# Side-chain swaps in an antibody Fv against an actinomycete carrier domain

An aspartate stood out on an otherwise largely nonpolar helical face of the target, a carrier domain-containing protein from Actinomycetes. The site spanned this face and neighbouring loops. All structures and binding outcomes described here were computational predictions, not measurements.

Target sequence: MTEASWPERFEAVLRSLIPLLPADEPLAPDLKLQQAGLDSLATVNLLIELEDTFDITFPDEMLKASTVSTPAALWATLDGLIALSGDRSGRG

Starting Fv: VH: EVQLVESGGGLVQPGGSLRLSCAASGFTIEDSWMHWVRQAPGKGLEWVASIIPVAGLTSYADSVKGRFTISADTSKNTAYLQMNSLRAEDTAVYYCARAEFYYGGYYSGYRYYWGQGTLVTVSS VL: DIQMTQSPSSLSASVGDRVTITCRASQSIDSYLAWYQQKPGKAPKLLIYSASTLQSGVPSRFSGSRSGTDFTLTISSLQPEDFATYYCQQSRKIPLTFGQGTKVEIK

Predicted starting complex, target first:
């Protein structure tokens, strides 16, 4: 079993949008995603896919290139949003 | 290798202010969950505040909202807790903690690294 | 907020005893549960994370398990250095919450 800094489904989404990274190459936490092929359109698609996959919404202030600079930065942001998200189901 | 060193604790009068520092090494705080957790004398552990610096995400316990501010200076790899309008019930050892996300194929969770703590005493 | 109900609040045991401490979460926290040991004047020491994963350097007599929202820390054969206070902590949601602690004392 492989230990990881993020869930497999995060990695799968991210890899689908960085075509220059070979499939057998490990996804490094500090990989500069723009250098790996994450352009402006791919960034928008990545954020949409992550919102759907993790059932969260990125705040407007986070819809920018700095949020997606590296896998570690992106995961930390997403992980924080998941942990802070309110549960709106079950309101009396 | 991961180390957290708190400083800035001391004796302060009610209504006063202190700033605590948490100097980190062995990891980069910019993309980390950083927390402050306190323990009043003879009591259990209480979460105080959290920050994810790269996201600008902060959160606070209800007991400290509006009085405490968590921040980070990523160039110094240091987190801070600014404590204003201090009260006697804020007397505690304050710990800095780093949460590292862990995924083992089936289980998710966090590994926590703790500093040794800094004592804050709020007394007339 | 997620409440962590830890029991017992204290126990007395002899060296060699099997010790069991439990925590119950007020709602699902999946495997987002850690166990700590704390001795007077010291920071909490991580024993178990992800409910059942033993932290590096922690003796194998410590183990963690989960059944739904019930979590158990077990010390299979208590040693003199194990007399301490133990805490559980959930990290599924902010605010992070802790059990009230279990003081393990020498009988």

Numbering ran sequentially along each chain rather than following an antibody scheme. Binder residues are marked heavy-chain or light-chain, and unmarked residues belong to the target. Each mutant was made from, and compared with, the working design, meaning the best one so far.

## The helical face and its rim

The first mutant combined heavy-chain Ala55Ser, Leu57Tyr and Phe101Arg with light-chain Ile94Leu. Respectively, the original residues had touched Thr77; Met62, Gly80 and Leu84; Ser5, Trp6, Pro7 and Trp75; and Ala83 and Leu84. The set was expected to hurt badly, and no reliable complex emerged. Putting a charge against the tryptophans may have been costly, but no swap was isolated.

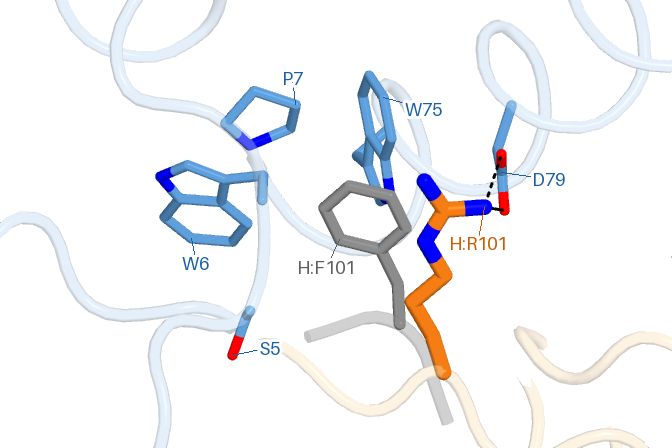
Heavy-chain Phe101Arg near Trp6, Pro7 and Trp75, with the old side chain gray, the new one orange and target residues blue. Dashes in these pictures mark polar contacts in a single prediction; the description keeps to bonds found in a majority of the models.

Heavy-chain Tyr110Arg replaced a ring that hydrogen-bonded to and lay against Asp79, while heavy-chain Tyr112Phe altered a residue without lasting target contact. This mutant outperformed in silico and became the working design. The arginine formed a salt bridge with Asp79, the phenylalanine remained uninvolved, and heavy-chain Val54 gained a backbone hydrogen bond to Ser66. Charge pairing was the likeliest explanation, although the swaps were not tested separately.

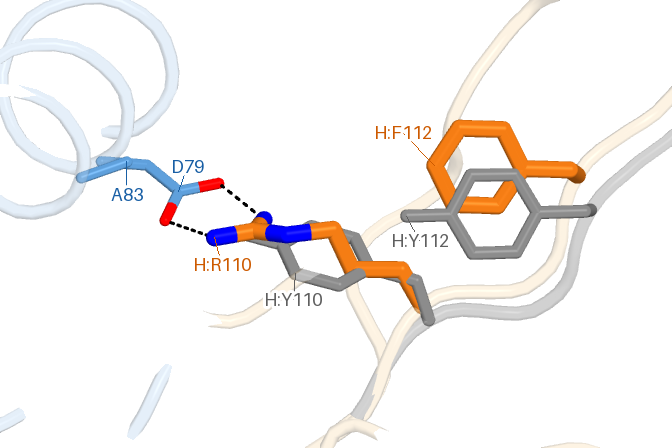
Heavy-chain Tyr110Arg and Tyr112Phe, shown with Asp79 and Ala83.

Light-chain Lys93Phe removed an amine that hydrogen-bonded to Ser85 and to the backbones of Ile82 and Ser85, on a side chain resting against Ala83. Predicted binding was essentially unchanged, and the lysine stayed. The ring lay against Ala83 and Gly86, perhaps offsetting hydrogen bonds that were worth little at a solvent-exposed edge.

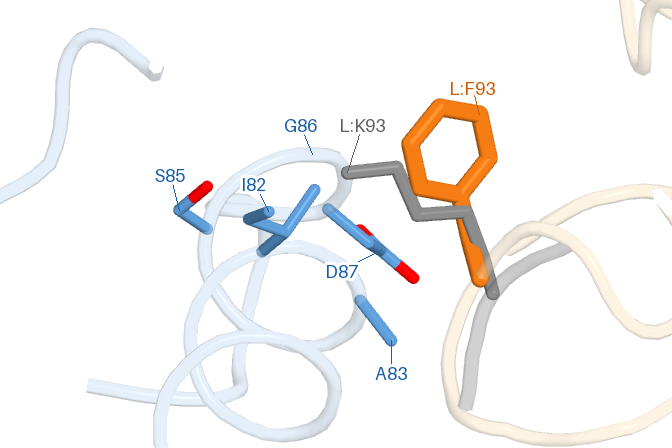
Light-chain Lys93Phe beside Ala83, Ser85 and Gly86.

Heavy-chain Ala55Ser, now alone, added a hydroxyl to a methyl group that touched Met62 and Thr77. It was expected neither to help nor to hurt and was not kept. Serine hydrogen-bonded to Thr77 and made a backbone hydrogen bond with Lys64, but lost the Met62 contact, apparently an even trade.

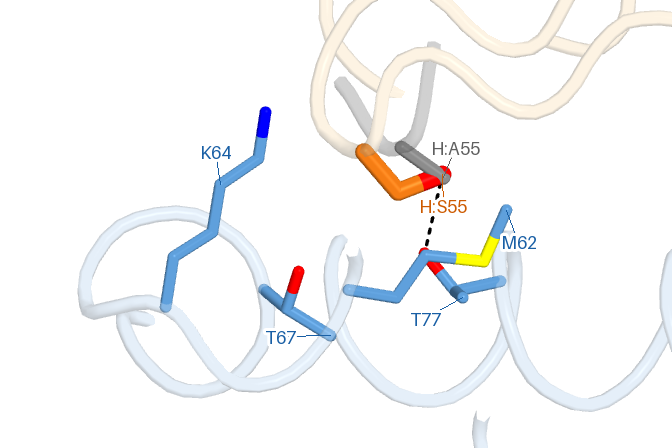
Heavy-chain Ala55Ser among Met62, Lys64 and Thr77.

## The tryptophan patch and the Thr77 flank

Heavy-chain Asp31Tyr, Trp33Phe, Ala55Pro and Phe101Tyr were introduced together. The old side chains had met, in order, Ala72; Gly80 and Ala83; Met62 and Thr77; and the patch formed by Ser5, Trp6, Pro7 and Trp75. The mutant was expected to be a far weaker binder and could not be placed with confidence. Proline may have distorted its loop, or the added hydroxyl may have crowded the patch.

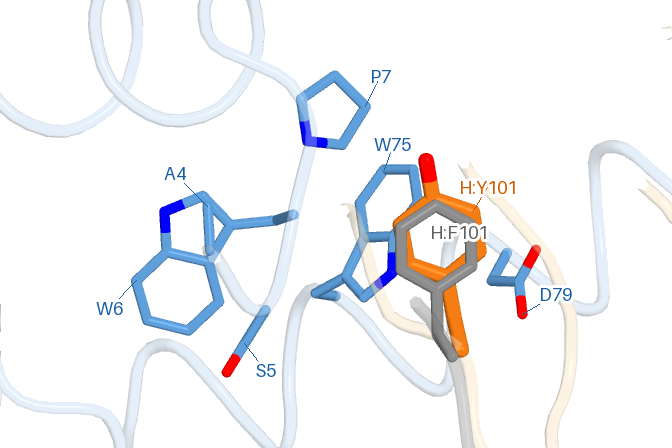
Heavy-chain Phe101Tyr against Trp6, Pro7 and Trp75.

Heavy-chain Phe101Trp on its own enlarged the ring that sat on Ser5, Trp6, Pro7 and Trp75. It underperformed severely in silico, leaving no dependable binding mode. Because the side chain remained aromatic, shape was the probable cause: the indole seemed too large for a space that held a phenyl ring.

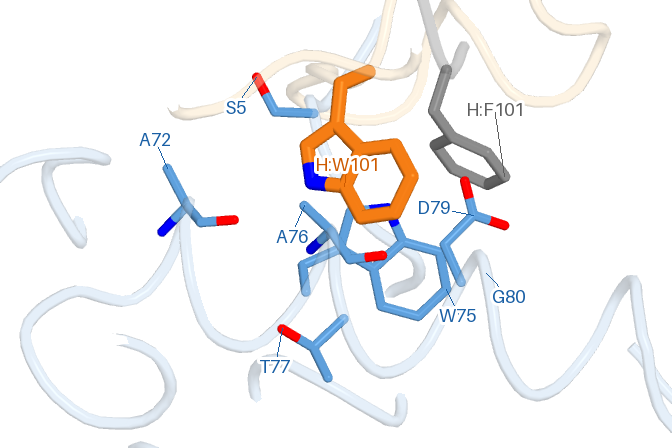
Heavy-chain Phe101Trp laid onto the earlier pose, with Ser5, Trp75, Ala76 and Asp79.

Heavy-chain Ala55Ile placed a branched hydrocarbon where alanine had touched Met62 and Thr77. This was expected to hurt greatly, and the docking became uncertain. Since serine had been tolerated, limited room was a plausible reason.

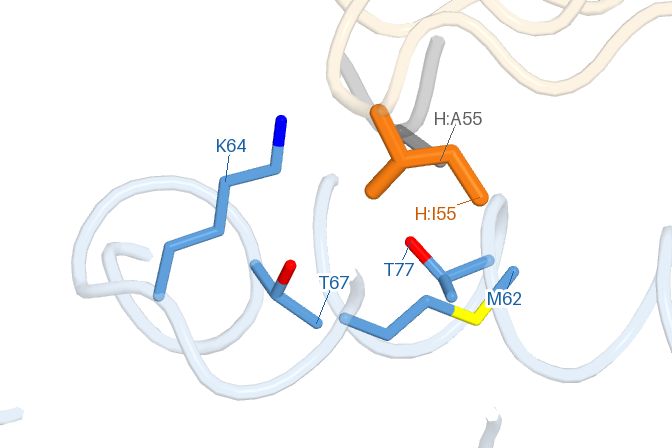
Heavy-chain Ala55Ile near Met62, Lys64 and Thr77.

## The N-terminal segment and the helix contacts

Another mutant joined heavy-chain Gly56Ala, Tyr102Leu and Tyr103Leu to light-chain Ile94Lys. The glycine had grazed Lys64 and the first tyrosine had touched Glu3. The second had covered Trp6, Pro7 and Glu8 while pairing backbones with Ala4, and the isoleucine had contacted Leu84 while pairing backbones with Ala83. Much weaker binding was predicted, with no credible complex. Losing the ring over Pro7 or bringing a charge to Leu84 could each have contributed.

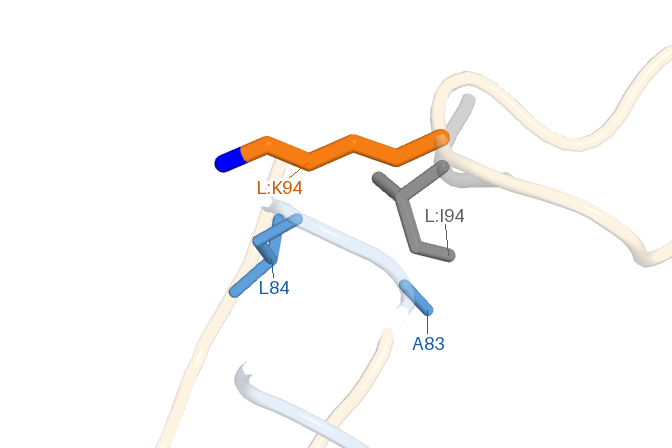
Light-chain Ile94Lys laid onto the earlier pose, beside Ala83 and Leu84.

Heavy-chain Val54His changed a residue that touched Ser66 and Ala73 and made a backbone hydrogen bond to Ser66. It was paired with heavy-chain Tyr103Pro, at the position bonded to Ala4 and covering Trp6, Pro7 and Glu8. The pair underperformed heavily in silico and gave no settled pose. Proline lacks an amide hydrogen and may have disrupted the backbone pairing, though histidine's bulk could also have mattered.

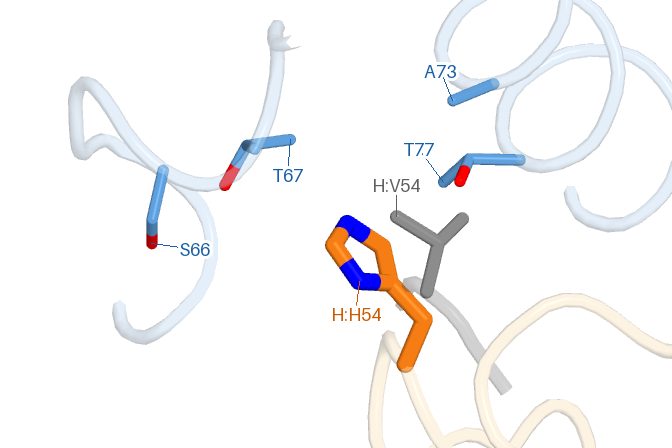
Heavy-chain Val54His near Ser66, Ala73 and Thr77.

Heavy-chain Ala55Asn put an amide in place of the methyl group next to Met62 and Thr77. The mutant was expected to be a much weaker binder. Asparagine hydrogen-bonded to Thr77 but left Met62. Elsewhere, heavy-chain Trp33 gained contact with Asp79, heavy-chain Tyr103 lost Glu8, and heavy-chain Glu100 approached the similarly charged Glu3. The larger side chain had probably shifted the interface, consistent with a size limit here.

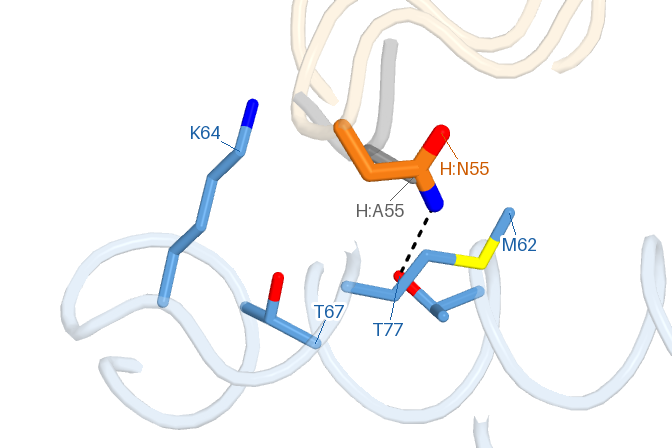
Heavy-chain Ala55Asn with Met62, Lys64 and Thr77.

## The Met62 and Leu84 surface

Heavy-chain Asp31Glu, Leu57Ile, Phe101Glu and Tyr102Asp altered contacts with, respectively, Ala72; Met62, Gly80 and Leu84; the tryptophan patch; and Glu3. Together they were expected to hurt severely, and no trustworthy arrangement was found. New carboxylates near Glu3, Glu8 and Asp79 may have been repelled, in addition to the loss of aromatic packing.

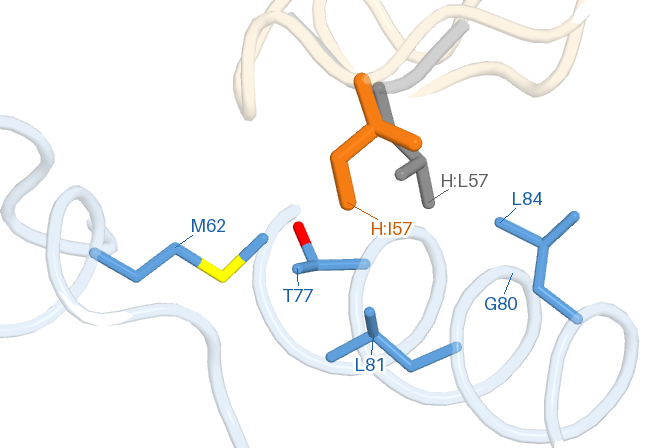
Heavy-chain Leu57Ile facing Met62, Gly80 and Leu84.

Heavy-chain Leu57Met, at the contact with Met62, Gly80 and Leu84, accompanied light-chain Lys93His, at the contact with Ile82, Ala83 and Ser85. The mutant performed on a par with the working design in silico and was set aside. Methionine kept the leucine's partners and added Thr77 and Leu81, whereas histidine touched only Gly86. Either both swaps were neutral or their effects cancelled.

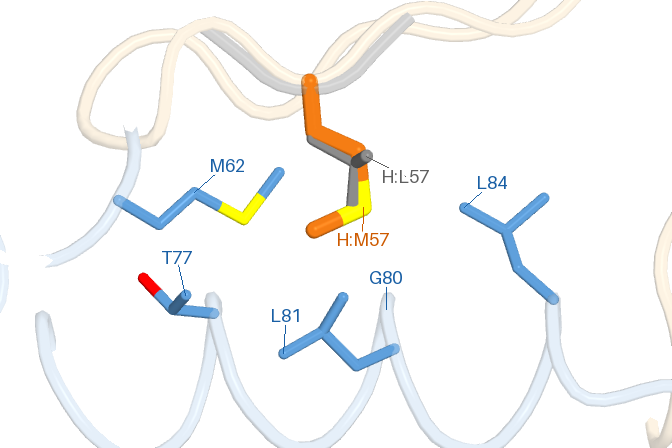
Heavy-chain Leu57Met among Met62, Thr77, Gly80, Leu81 and Leu84.

Heavy-chain Ala55Ser, Leu57Arg and Tyr103Ile were combined with light-chain Ile94Pro. The replaced residues had engaged, in order, Met62 and Thr77; Met62, Gly80 and Leu84; Ala4 and Trp6 through Glu8; and Ala83 and Leu84. A far weaker binder was predicted, without a well-defined complex. Serine had been harmless alone, so suspicion fell on the arginine against a greasy surface, the missing ring, or the proline at a backbone hydrogen bond.

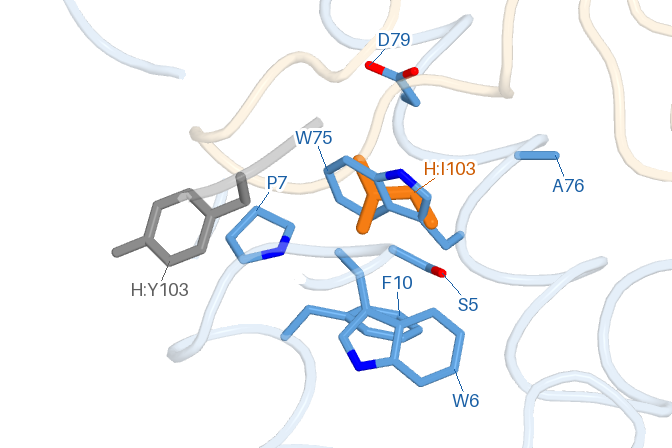
Heavy-chain Tyr103Ile laid onto the earlier pose, near Trp6, Pro7 and Trp75.

## Around Trp75, Ala73 and Glu3

Heavy-chain Phe101Val shrank the side chain on Ser5, Trp6, Pro7 and Trp75, and light-chain Arg92Leu replaced one that only brushed Ile82 and Ala83. The mutant underperformed in silico. Valine merely grazed Ala4, Ser5, Trp75 and Asp79, while leucine skimmed Ala83. Heavy-chain Tyr103 gained Trp75 and lost Glu8, as if compensating for an underfilled patch, which seemed the likelier source of the loss.

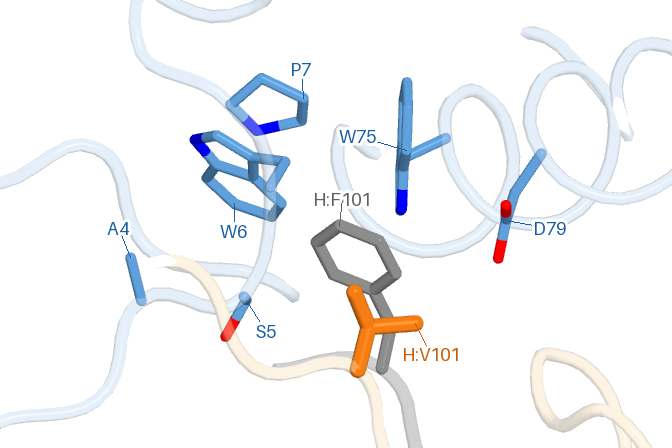
Heavy-chain Phe101Val with Ser5, Trp6, Pro7 and Trp75.

Heavy-chain Asp31Thr exchanged a carboxylate lying against Ala72 for a small neutral side chain. The swap was expected to help and entered the working design. Threonine touched both Ala72 and Ala73. Its methyl group probably suited the alanines better, and removing a negative charge may have been useful against an acidic target.

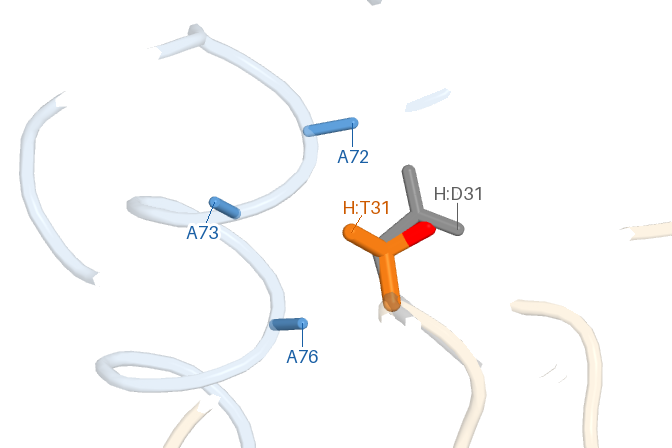
Heavy-chain Asp31Thr beside Ala72, Ala73 and Ala76.

Heavy-chain Val54Glu, Phe101Thr, Tyr103Ile and Gly104Arg came next. The valine had contacted Ser66 and Ala73, the two rings had covered the region from Ala4 to Glu8 and Trp75, and the glycine had lightly touched Thr2. This combination was expected to hurt greatly and yielded no convincing pose. Removing both rings was a plausible cause, though the new charges could not be excluded.

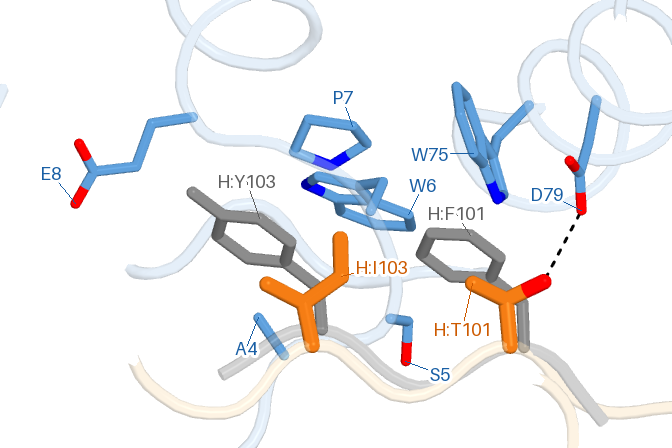
Heavy-chain Phe101Thr and Tyr103Ile near Trp6, Pro7, Glu8 and Trp75.

Heavy-chain Val54Ile lengthened the side chain at Ser66 and Ala73, and heavy-chain Gly104Asp added a carboxylate where glycine grazed Thr2. Computed binding stayed about level, so neither swap was retained. Isoleucine kept both packing partners without the backbone hydrogen bond to Ser66, and aspartate only brushed Met1 and Thr2. Both positions appeared to have some spare room.

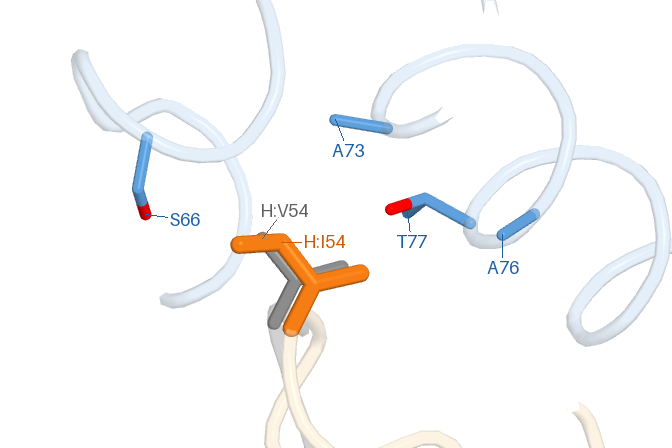
Heavy-chain Val54Ile next to Ser66 and Ala73.

Heavy-chain Tyr102Leu was combined with light-chain Asp30Gly, Tyr49His and Arg92Lys. The heavy-chain tyrosine by then only grazed Glu3 and Ala4, the arginine brushed Ile82 and Ala83, and the other two had no persistent contact. This mutant was expected to be a stronger binder, and all four swaps were kept. Leucine packed against Glu3, histidine lightly touched it, lysine skimmed Ala83 and glycine stayed clear. Heavy-chain Tyr107 newly contacted and hydrogen-bonded to Glu3. A better hold on that glutamate may have explained the gain, but no single swap could be credited.

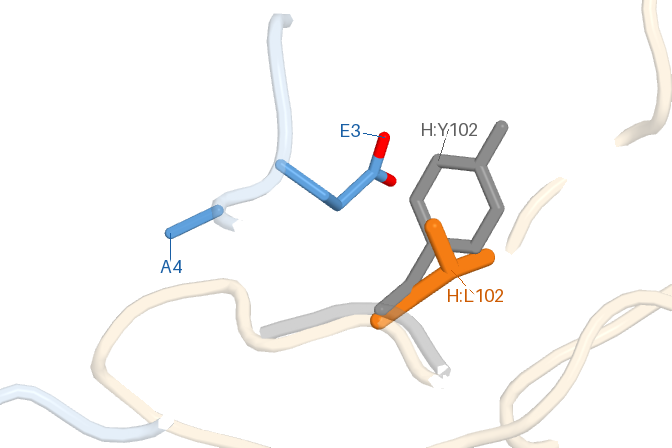
Heavy-chain Tyr102Leu beside Glu3 and Ala4.

## The resulting interface

This last mutant was the best overall, far outperforming the starting Fv in silico with a confidently modelled interface. It carried heavy-chain Asp31Thr, Tyr102Leu, Tyr110Arg and Tyr112Phe, and light-chain Asp30Gly, Tyr49His and Arg92Lys. One like-charge pair, heavy-chain Lys65 and target Arg88, lay close together.

Final Fv: VH: EVQLVESGGGLVQPGGSLRLSCAASGFTIETSWMHWVRQAPGKGLEWVASIIPVAGLTSYADSVKGRFTISADTSKNTAYLQMNSLRAEDTAVYYCARAEFLYGGYYSGRRFYWGQGTLVTVSS VL: DIQMTQSPSSLSASVGDRVTITCRASQSIGSYLAWYQQKPGKAPKLLIHSASTLQSGVPSRFSGSRSGTDFTLTISSLQPEDFATYYCQQSKKIPLTFGQGTKVEIK

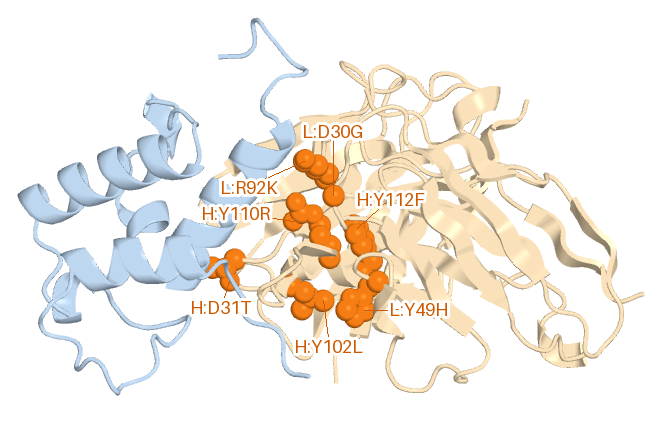
The whole final complex, with the target pale blue, the binder pale orange and side chains differing from the start as orange spheres.

The predictions favored a phenyl ring at heavy-chain 101 against Trp6, Pro7 and Trp75, with heavy-chain Tyr103 alongside and paired to the Ala4 backbone. They also favored a positive charge at heavy-chain 110 for Asp79, a small neutral residue at heavy-chain 31 for Ala72 and Ala73, and, less certainly, heavy-chain Leu102 and Tyr107 around Glu3. Nonpolar heavy-chain Trp33, Ile52, Val54 and Leu57 covered the helical face, and light-chain Ile94 held Ala83 and Leu84. Light-chain 93 tolerated varied side chains.

The clearest things to avoid were residues larger than serine at heavy-chain 55 and tryptophan at heavy-chain 101. On the weaker evidence of combined swaps, the predictions also disfavored losing the rings at heavy-chain 101 and 103, placing charges on the nonpolar surfaces, and putting proline at backbone hydrogen bonds.